The target is the Cys-tRNA(Pro)/Cys-tRNA(Cys) deacylase YbaK.

Target sequence: MAIENVREHLKKYNKDNDIVELKTSSATVELAAQALNVEPARIAKTLALRKGDEIILLVAAGDAKIDNTKFKNEFKSKVKMLDADETFEWTGHKVGGVCPFGLKNKLPIYLDISLKRFNTVFPACGSSNSVIELTCEELNMLSSSEKWVDVCKNWEQK

Starting minibinder sequence: QFLLPAKGRLSEAEKERLGRQYRADPAAELQLYQLAEWFGDEPDDDPDDDELNQMLELFRYIKAQQ

Here is the predicted structure of the unmutated complex.
Amino acid sequence: MAIENVREHLKKYNKDNDIVELKTSSATVELAAQALNVEPARIAKTLALRKGDEIILLVAAGDAKIDNTKFKNEFKSKVKMLDADETFEWTGHKVGGVCPFGLKNKLPIYLDISLKRFNTVFPACGSSNSVIELTCEELNMLSSSEKWVDVCKNWEQK
Amino acid sequence: QFLLPAKGRLSEAEKERLGRQYRADPAAELQLYQLAEWFGDEPDDDPDDDELNQMLELFRYIKAQQ
Repeated sequence: MAIENVREHLKKYNKDNDIVELKTSSATVELAAQALNVEPARIAKTLALRKGDEIILLVAAGDAKIDNTKFKNEFKSKVKMLDADETFEWTGHKVGGVCPFGLKNKLPIYLDISLKRFNTVFPACGSSNSVIELTCEELNMLSSSEKWVDVCKNWEQK
Repeated sequence: QFLLPAKGRLSEAEKERLGRQYRADPAAELQLYQLAEWFGDEPDDDPDDDELNQMLELFRYIKAQQ
């Protein structure tokens, strides 16, 4: 199971016991925020994307939306998301549980600065009912991200 | 992978057909929610993004049925 791969990855950082398995779904930002009783903005959502011929992961705050102009300026490519089958094939995670941990393939990971508004954020952990609370520093370290980027909109109003 | 028209807006018949296919596949249905979370739930008129706009039309159709 994908959550077991995430546990194995997080064990290297002594964080495998910090995974929270919820009684209800966290498969969408709204569901995760409700289950955790936090603002949607504190959910760290992850999307698998095509950047030219490459597959990357982008992690951003739950209230953030991709800004096409910022994305093109950063990545020199139009954004194109993967469908559900491609997402599973490339990441080893099913939609609703995609996260930057325990990945099937070595993929470049980028973290959006929308996450830095908060002391801690809640990424998924490979299932539709698992999350972990991490600081931005922990998220950066545990994901082995390439860098922080500024490619989203809609989040600066808060 | 369900087939989308190559161009244009989805007809009502296409929305009904694709809606049945996507609702029968929970992972595909969740992908539509993810798309709205990341790109917004309003189609725009970007001719290079017909697939994205069609998927957002489908998302709104499915959500309206609930």

All structures and the effects of all edits come from computational prediction, and none has been measured.

## Step 1

Could L30E/Q34V/W38K boost the binder's predicted affinity for the target?

No, predicted binding falls sharply, so the starting design remains the parent, the best design so far. In its second helix, Leu30 rests on target Ala27 and Val95, Gln34 hydrogen-bonds to the backbone of target Thr46, and Trp38 fills a pocket that includes target Leu47, Leu58, Ala60 and Ile66. Putting charges at two hydrophobic contacts is plausibly costly, but the variant cannot be placed reliably, and no single edit can be blamed.

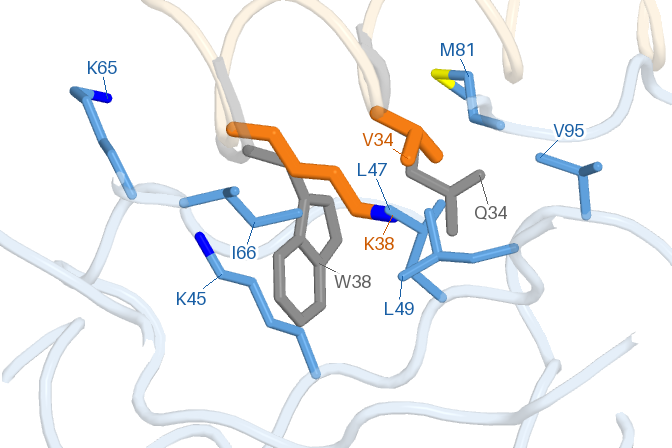
W38K and Q34V laid onto the parent's pose, with old side chains in gray, new ones in orange, and target residues including Leu47, Ile66 and Met81 in blue. Here and below, any dashes link polar atoms that lie close in one sampled model; the description keeps to bonds found in a majority of the models.

## Step 2

Does binding survive W38F intact?

Yes, predicted binding is about the same, and the parent stays. Binder Phe38 no longer reaches target Leu58 or Ala60, but it still meets Lys45, Thr46, Leu47 and Ile66 and keeps the backbone hydrogen bond to Ile66. A smaller aromatic ring appears to fill enough of the pocket.

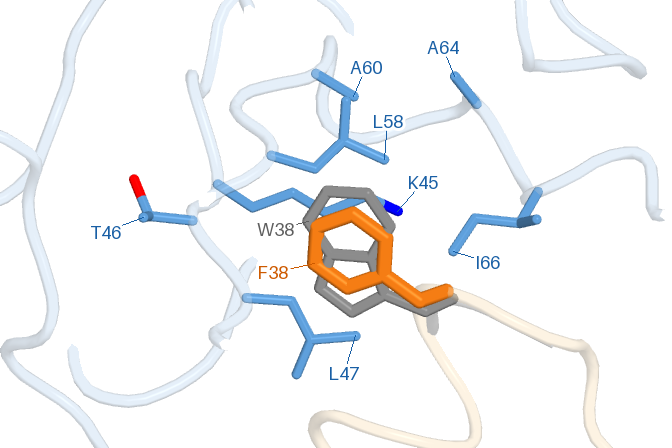
W38F among target Leu47, Leu58, Ala60 and Ile66.

## Step 3

What does D49E do to binding?

It leaves predicted binding essentially unchanged and is not kept. Asp49, in a binder loop, has no lasting contact with the target, and the longer glutamate only grazes target Asn68 and Lys78. The extra reach seems to add little.

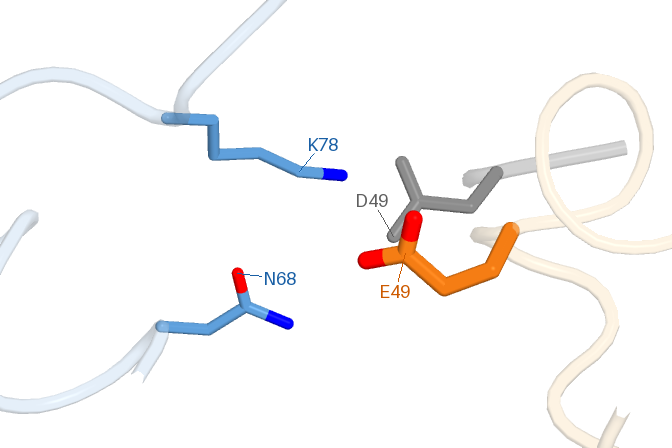
D49E near target Asn68 and Lys78.

## Step 4

Would the Q1K/L35M/E51W variant bind better or worse than the parent?

Neither: it is predicted to bind about equally, and the parent stands. At the binder's N-terminus, Lys1 loses the contact Gln1 has with target Asp83. Binder Met35 lies against target Met81 as leucine does, and Gln34 now joins it. In the third helix, position 51 trades a faint contact with target Lys80 for one with Met81.

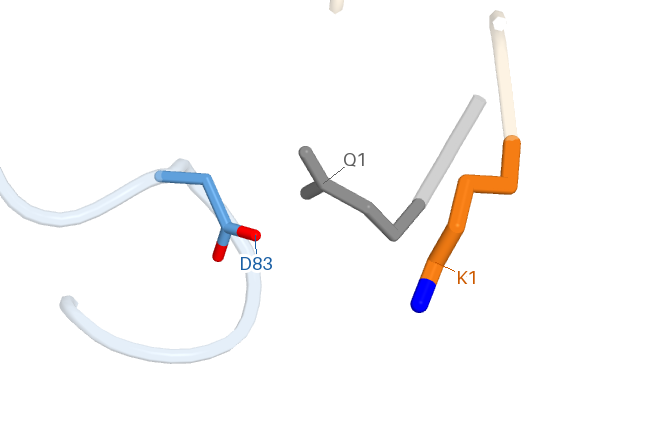
Q1K beside target Asp83.

## Step 5

Is the L35A variant a stronger binder than the parent?

Yes, it is predicted to be stronger, and it becomes the new parent. Ala35, in the binder's second helix, still touches target Met81. Binder Gln34 gains contact with Met81 too, Phe39 reaches target Leu47, and Asp49 forms a salt bridge with target Lys80, while Gln31 loses its hydrogen bond to the backbone of target Leu82. A side chain smaller than leucine or methionine may let the helix settle more comfortably.

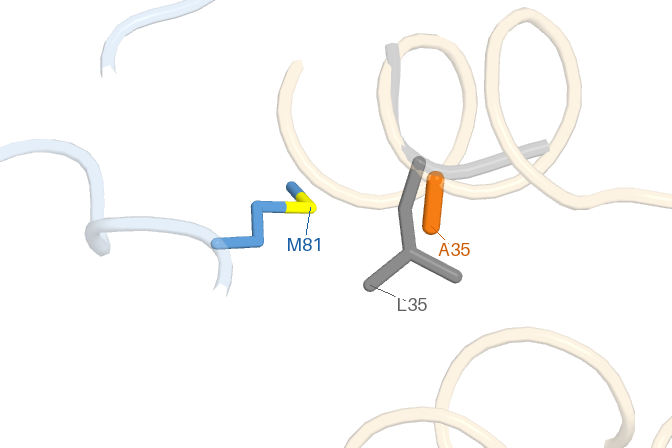
L35A beside target Met81.

## Step 6

Does D49N do anything to binding at all?

Not really: it is neutral in the prediction and is not carried forward. Removing the charge from this binder loop position breaks its salt bridge with target Lys80. Binder Glu51 also loses its bridge to that lysine, and Ala35 its contact with target Met81. These charge pairs seem to contribute little, perhaps because water competes for them.

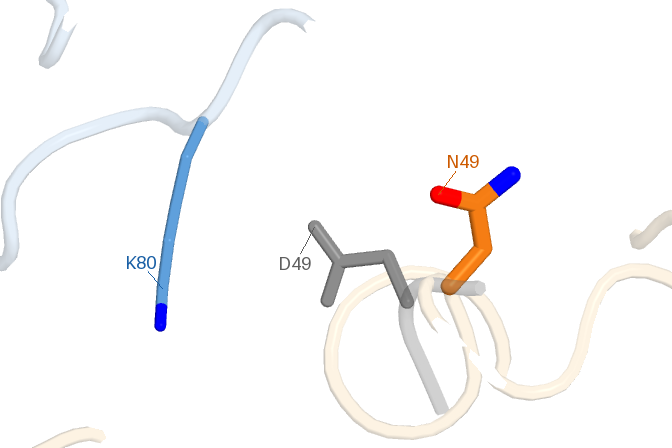
D49N near target Lys80.

## Step 7

Could Y33R/E37D/W38M boost predicted affinity?

No, modelled binding drops greatly, and the parent is retained. Binder Arg33 only brushes target Thr28, against which tyrosine sits. The shorter Asp37 gains a salt bridge with target Lys45 but loses the hydrogen bond to the Val29 backbone. Binder Met38 stays in the pocket without reaching target Thr46, Leu58 or Ala60. Any of these losses could contribute.

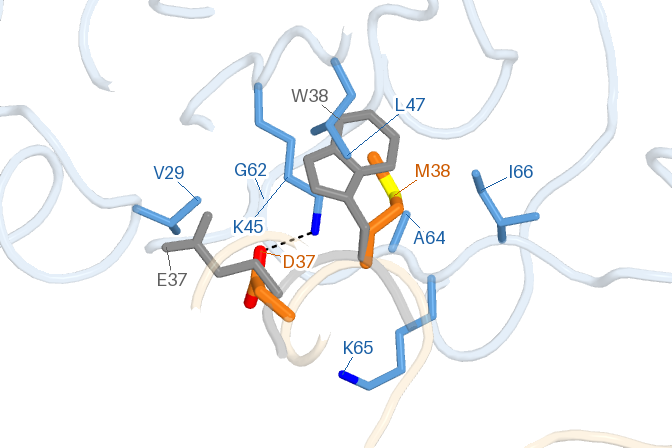
W38M and E37D with target Val29, Lys45, Leu47 and Ile66.

## Step 8

Does binding survive W38K alone?

No, predicted binding weakens severely, so Trp38 stays. Binder Lys38 keeps the backbone hydrogen bond with target Ile66, but its packing shrinks to Leu47 alone. The binder shifts, and its Leu30 leaves target Ala27 and Val95. New salt bridges from binder Glu37 to target Lys45 and Lys65 do not make up the difference. A flexible, charged side chain probably suits this largely hydrophobic pocket poorly.

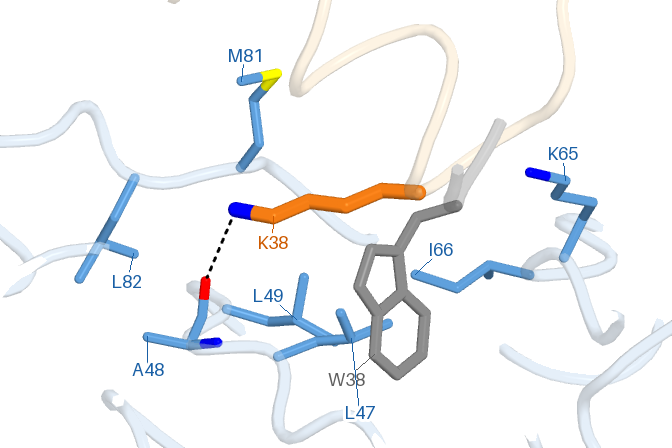
W38K with target Leu47, Lys65, Ile66 and Met81.

## Step 9

What effect does Q31H have on binding?

It leaves modelled binding about level and is set aside. Gln31, in the binder's second helix, touches target Asp83 and Ala84 and hydrogen-bonds to the Ala84 backbone. Histidine gives up that bond but keeps the packing and adds target Met81, which may be an even trade. Contact with target Val95 passes from binder Leu30 to Gln34.

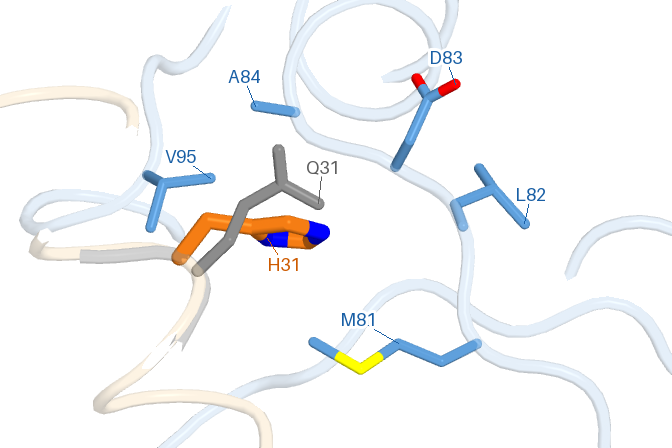
Q31H near target Met81, Asp83 and Ala84.

## Step 10

Would Q31H/W38F/E57Q bind better or worse than the parent?

Neither, according to the prediction, so the parent is unchanged. Binder His31 adds contact with target Met81 and hydrogen-bonds to the backbone of Leu82 instead of Ala84. Binder Phe38 again fills the pocket short of target Leu58 and Ala60, and position 57 in the third helix has no stable target contact either way. The two edits tolerated separately are also tolerated together.

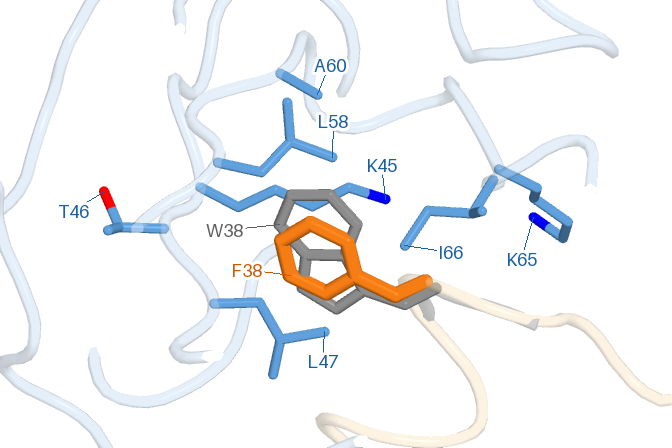
W38F with target Lys45, Leu47, Leu58 and Ile66.

## Step 11

Is A27F/W38I/D46E a stronger binder than the parent?

No, it is predicted to be far weaker and is dropped. Binder Phe27 finds target Lys94, and loop position 46 stays at the fringe of the interface. Binder Ile38 touches target Leu47, Lys65 and Ile66 but loses Lys45, Thr46, Leu58 and Ala60. Binder Phe39 also parts from target Leu47, and Gln31 from Ala84. Losing the ring at 38 is a likely cause, though this step does not isolate it.

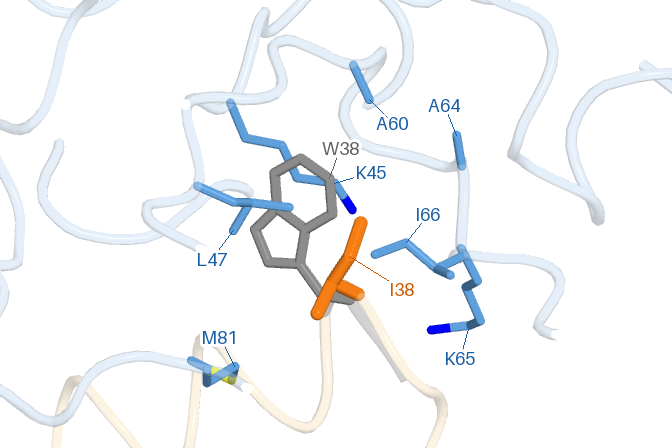
W38I among target Lys45, Leu47, Ala60 and Ile66.

## Step 12

Does Q1R change binding at all?

Not really: the computed effect is neutral, and Gln1 stays. Where the binder's glutamine only skims target Asp85, arginine makes a backbone hydrogen bond to it and a salt bridge with Asp83. In the binder loop, Asp49 leaves target Lys80 and replaces Asp48 as the partner of target Lys78. A chain end may be too mobile to profit from an extra charge pair.

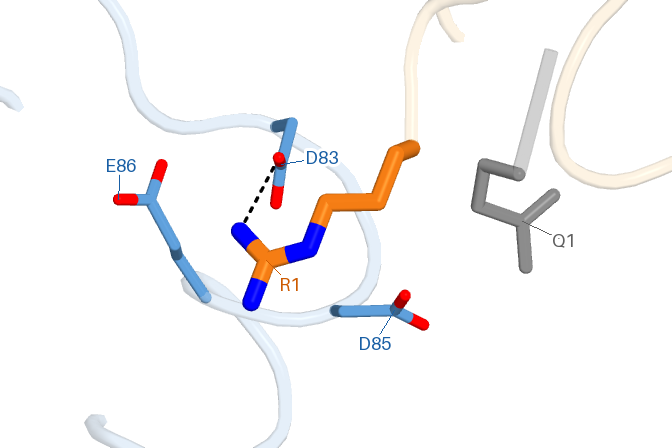
Q1R near target Asp83, Asp85 and Glu86.

## Step 13

Could Q34M boost predicted affinity?

No, binding is expected to stay level, and the edit is not kept. Binder Gln34 lies against target Leu47 and Met81, whereas methionine meets Thr28 and Val95. Binder Gln31 regains its hydrogen bond to the backbone of target Leu82. The long nonpolar side chain seems to exchange one patch of contact for another of similar worth.

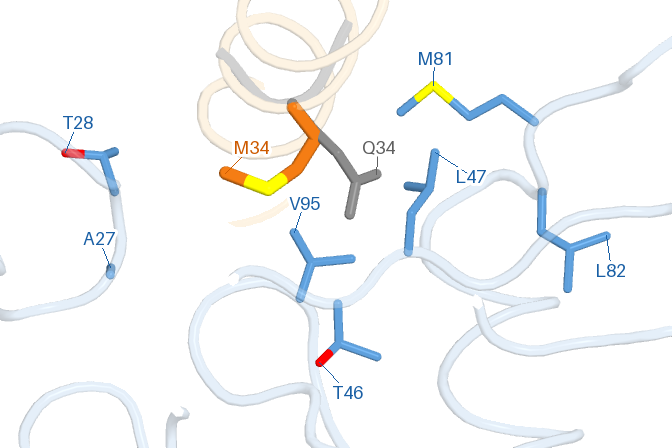
Q34M among target Thr28, Leu47, Met81 and Val95.

## Step 14

Does binding survive Q1F intact?

Yes, it is expected to hold without improving, so the parent stays. Binder Phe1 loses the glancing contact with target Asp85 and finds no lasting partner, while Gln31 again bonds to the backbone of target Leu82. Polar, charged and aromatic residues fare alike at position 1, suggesting that little depends on it.

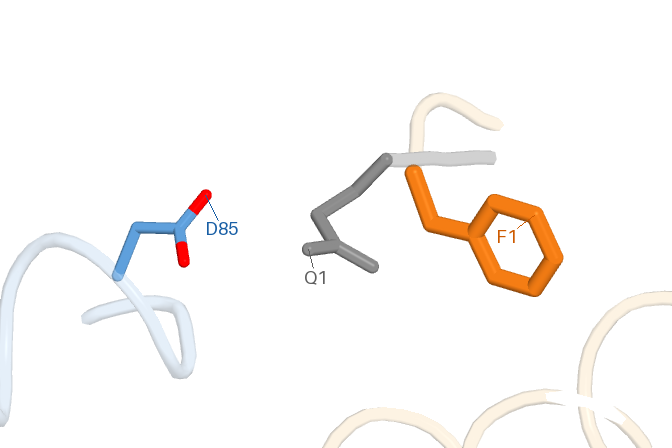
Q1F near target Asp85.

## Step 15

What does E29L/Q31H/R60N do to binding?

It leaves predicted binding much as it is, and none of the edits is kept. Binder positions 29 and 60 make no consistent contact with the target before or after. Binder His31 rests on target Met81, Asp83 and Ala84 and hydrogen-bonds to the Leu82 backbone, again appearing to be a fair substitute for glutamine.

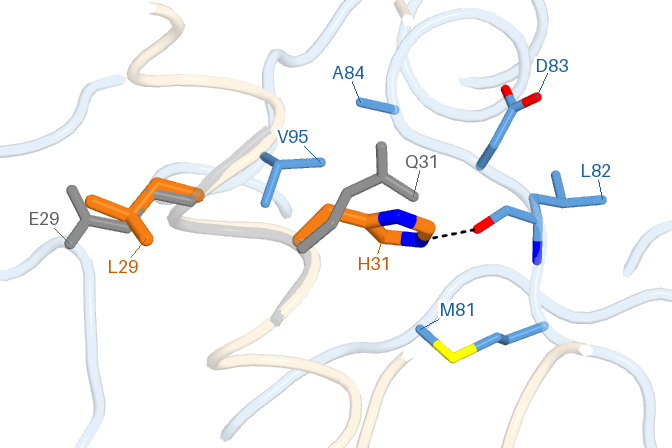
Q31H and E29L with target Met81, Leu82, Asp83 and Ala84.

## Step 16

Would the W38V variant bind better or worse than the parent?

Much worse, by prediction, so Trp38 is retained. Binder Val38 keeps the backbone hydrogen bond to target Ile66 but packs only with Leu47 and Ile66. Binder Phe39 loses target Leu47, and Gln31 loses Ala84. Since valine is nonpolar and this is the only edit, hydrophobicity alone seems insufficient: the pocket apparently needs the size and flat surface of a ring.

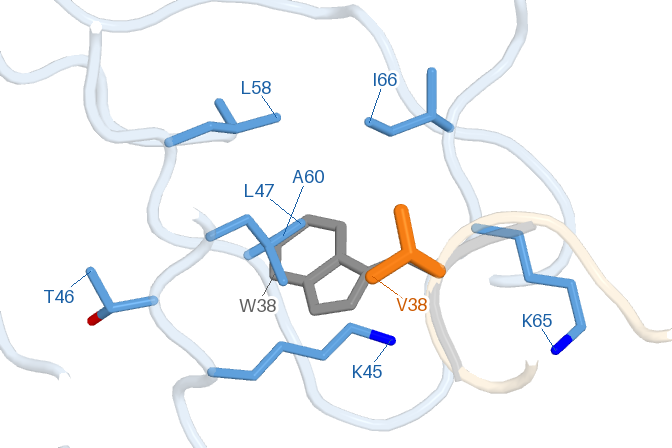
W38V among target Leu47, Leu58, Ala60 and Ile66.

## Step 17

Is the E37L variant a stronger binder than the parent?

No, it is predicted to be weaker, and Glu37 stays. The binder's glutamate accepts a hydrogen bond from the backbone of target Val29, at the start of a helix, where a negative charge is often favorable. Leucine still touches Val29 but cannot make that bond, which may explain the decline. Binder Tyr33 gains hydrogen bonds to target Val29 and Glu30, but binder Leu30, Gln31 and Gln34 each lose contact elsewhere.

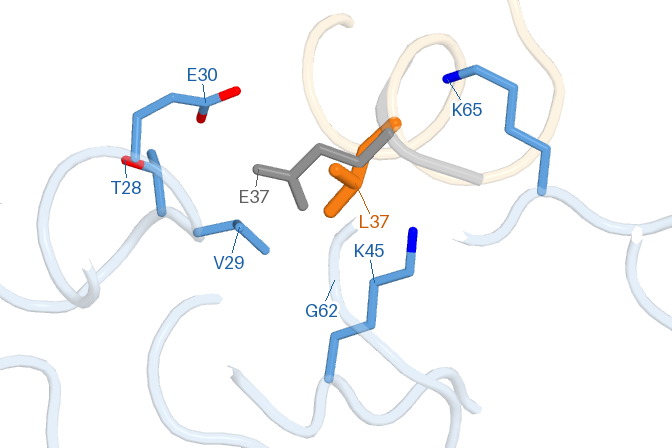
E37L near target Thr28, Val29, Glu30 and Lys45.

## Step 18

Does Q34T/D49N/L52I do anything to binding?

Yes, it strengthens predicted binding, and all three edits are carried forward. Binder Thr34 keeps target Met81 while releasing Leu47, and Asn49 gives up the salt bridge with target Lys80. In the third helix, Ile52 packs against target Val79, where leucine has no stable contact. Binder Gln31 moves from target Ala84 to Met81 and the Leu82 backbone.

D49N alone is neutral in the prediction, which points toward the compact threonine, the new hydrophobic contact or the combination. Their shares cannot be separated.

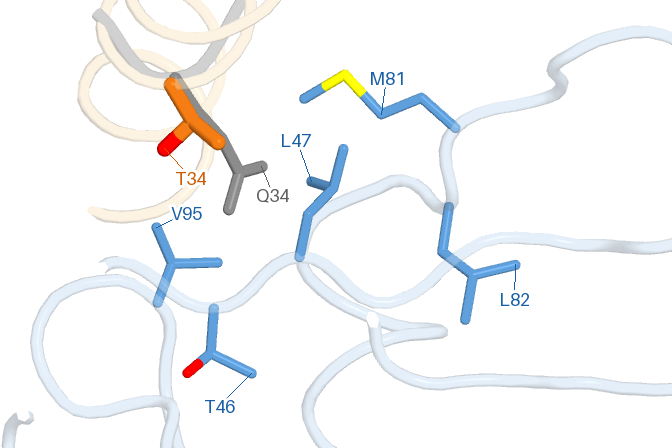
Q34T with target Thr46, Leu47, Met81 and Val95.

## The best design and what the target wants

The best design overall carries Q34T/L35A/D49N/L52I and is predicted to bind far better than the start, with a confidently modelled interface.

Final sequence: QFLLPAKGRLSEAEKERLGRQYRADPAAELQLYTAAEWFGDEPDDDPDNDEINQMLELFRYIKAQQ

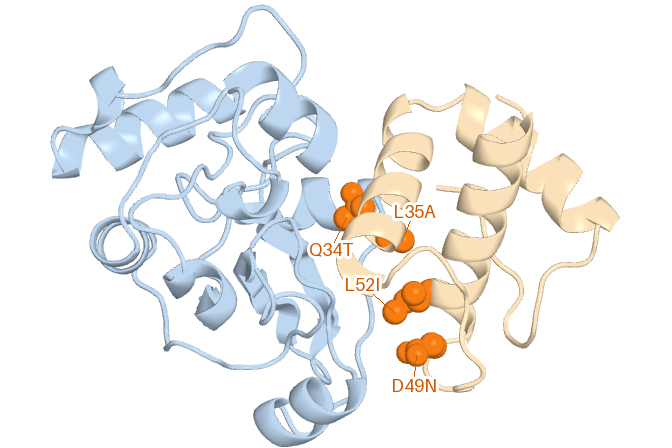
The whole final complex, with the target in pale blue, the binder in pale orange, and the side chains that differ from the start as orange spheres.

The predictions favor an interface carried by the binder's second helix, with an aromatic residue at position 38 in the pocket around target Leu47 and Ile66. Tryptophan reaches furthest, but phenylalanine does about as well. Next to it, they favor glutamate at binder position 37, probably because it can hydrogen-bond to the backbone of target Val29.

Beside target Met81, they favor a small residue, alanine, at binder position 35. Thr34 and Ile52 are favored as part of a group with Asn49, the isoleucine adding nonpolar contact with target Val79. Binder position 31 accepts glutamine or histidine, both able to bond to the target backbone. Binder Leu30, Tyr33, Phe39 and Met55 supply further packing, though none is tested alone.

The changes to avoid are lysine or valine at binder position 38 and leucine at 37. Methionine or isoleucine at 38 and aspartate at 37 are also suspect, although they appear only alongside other edits. Adjusting peripheral charge pairs at binder positions 1 and 49 makes little predicted difference by itself.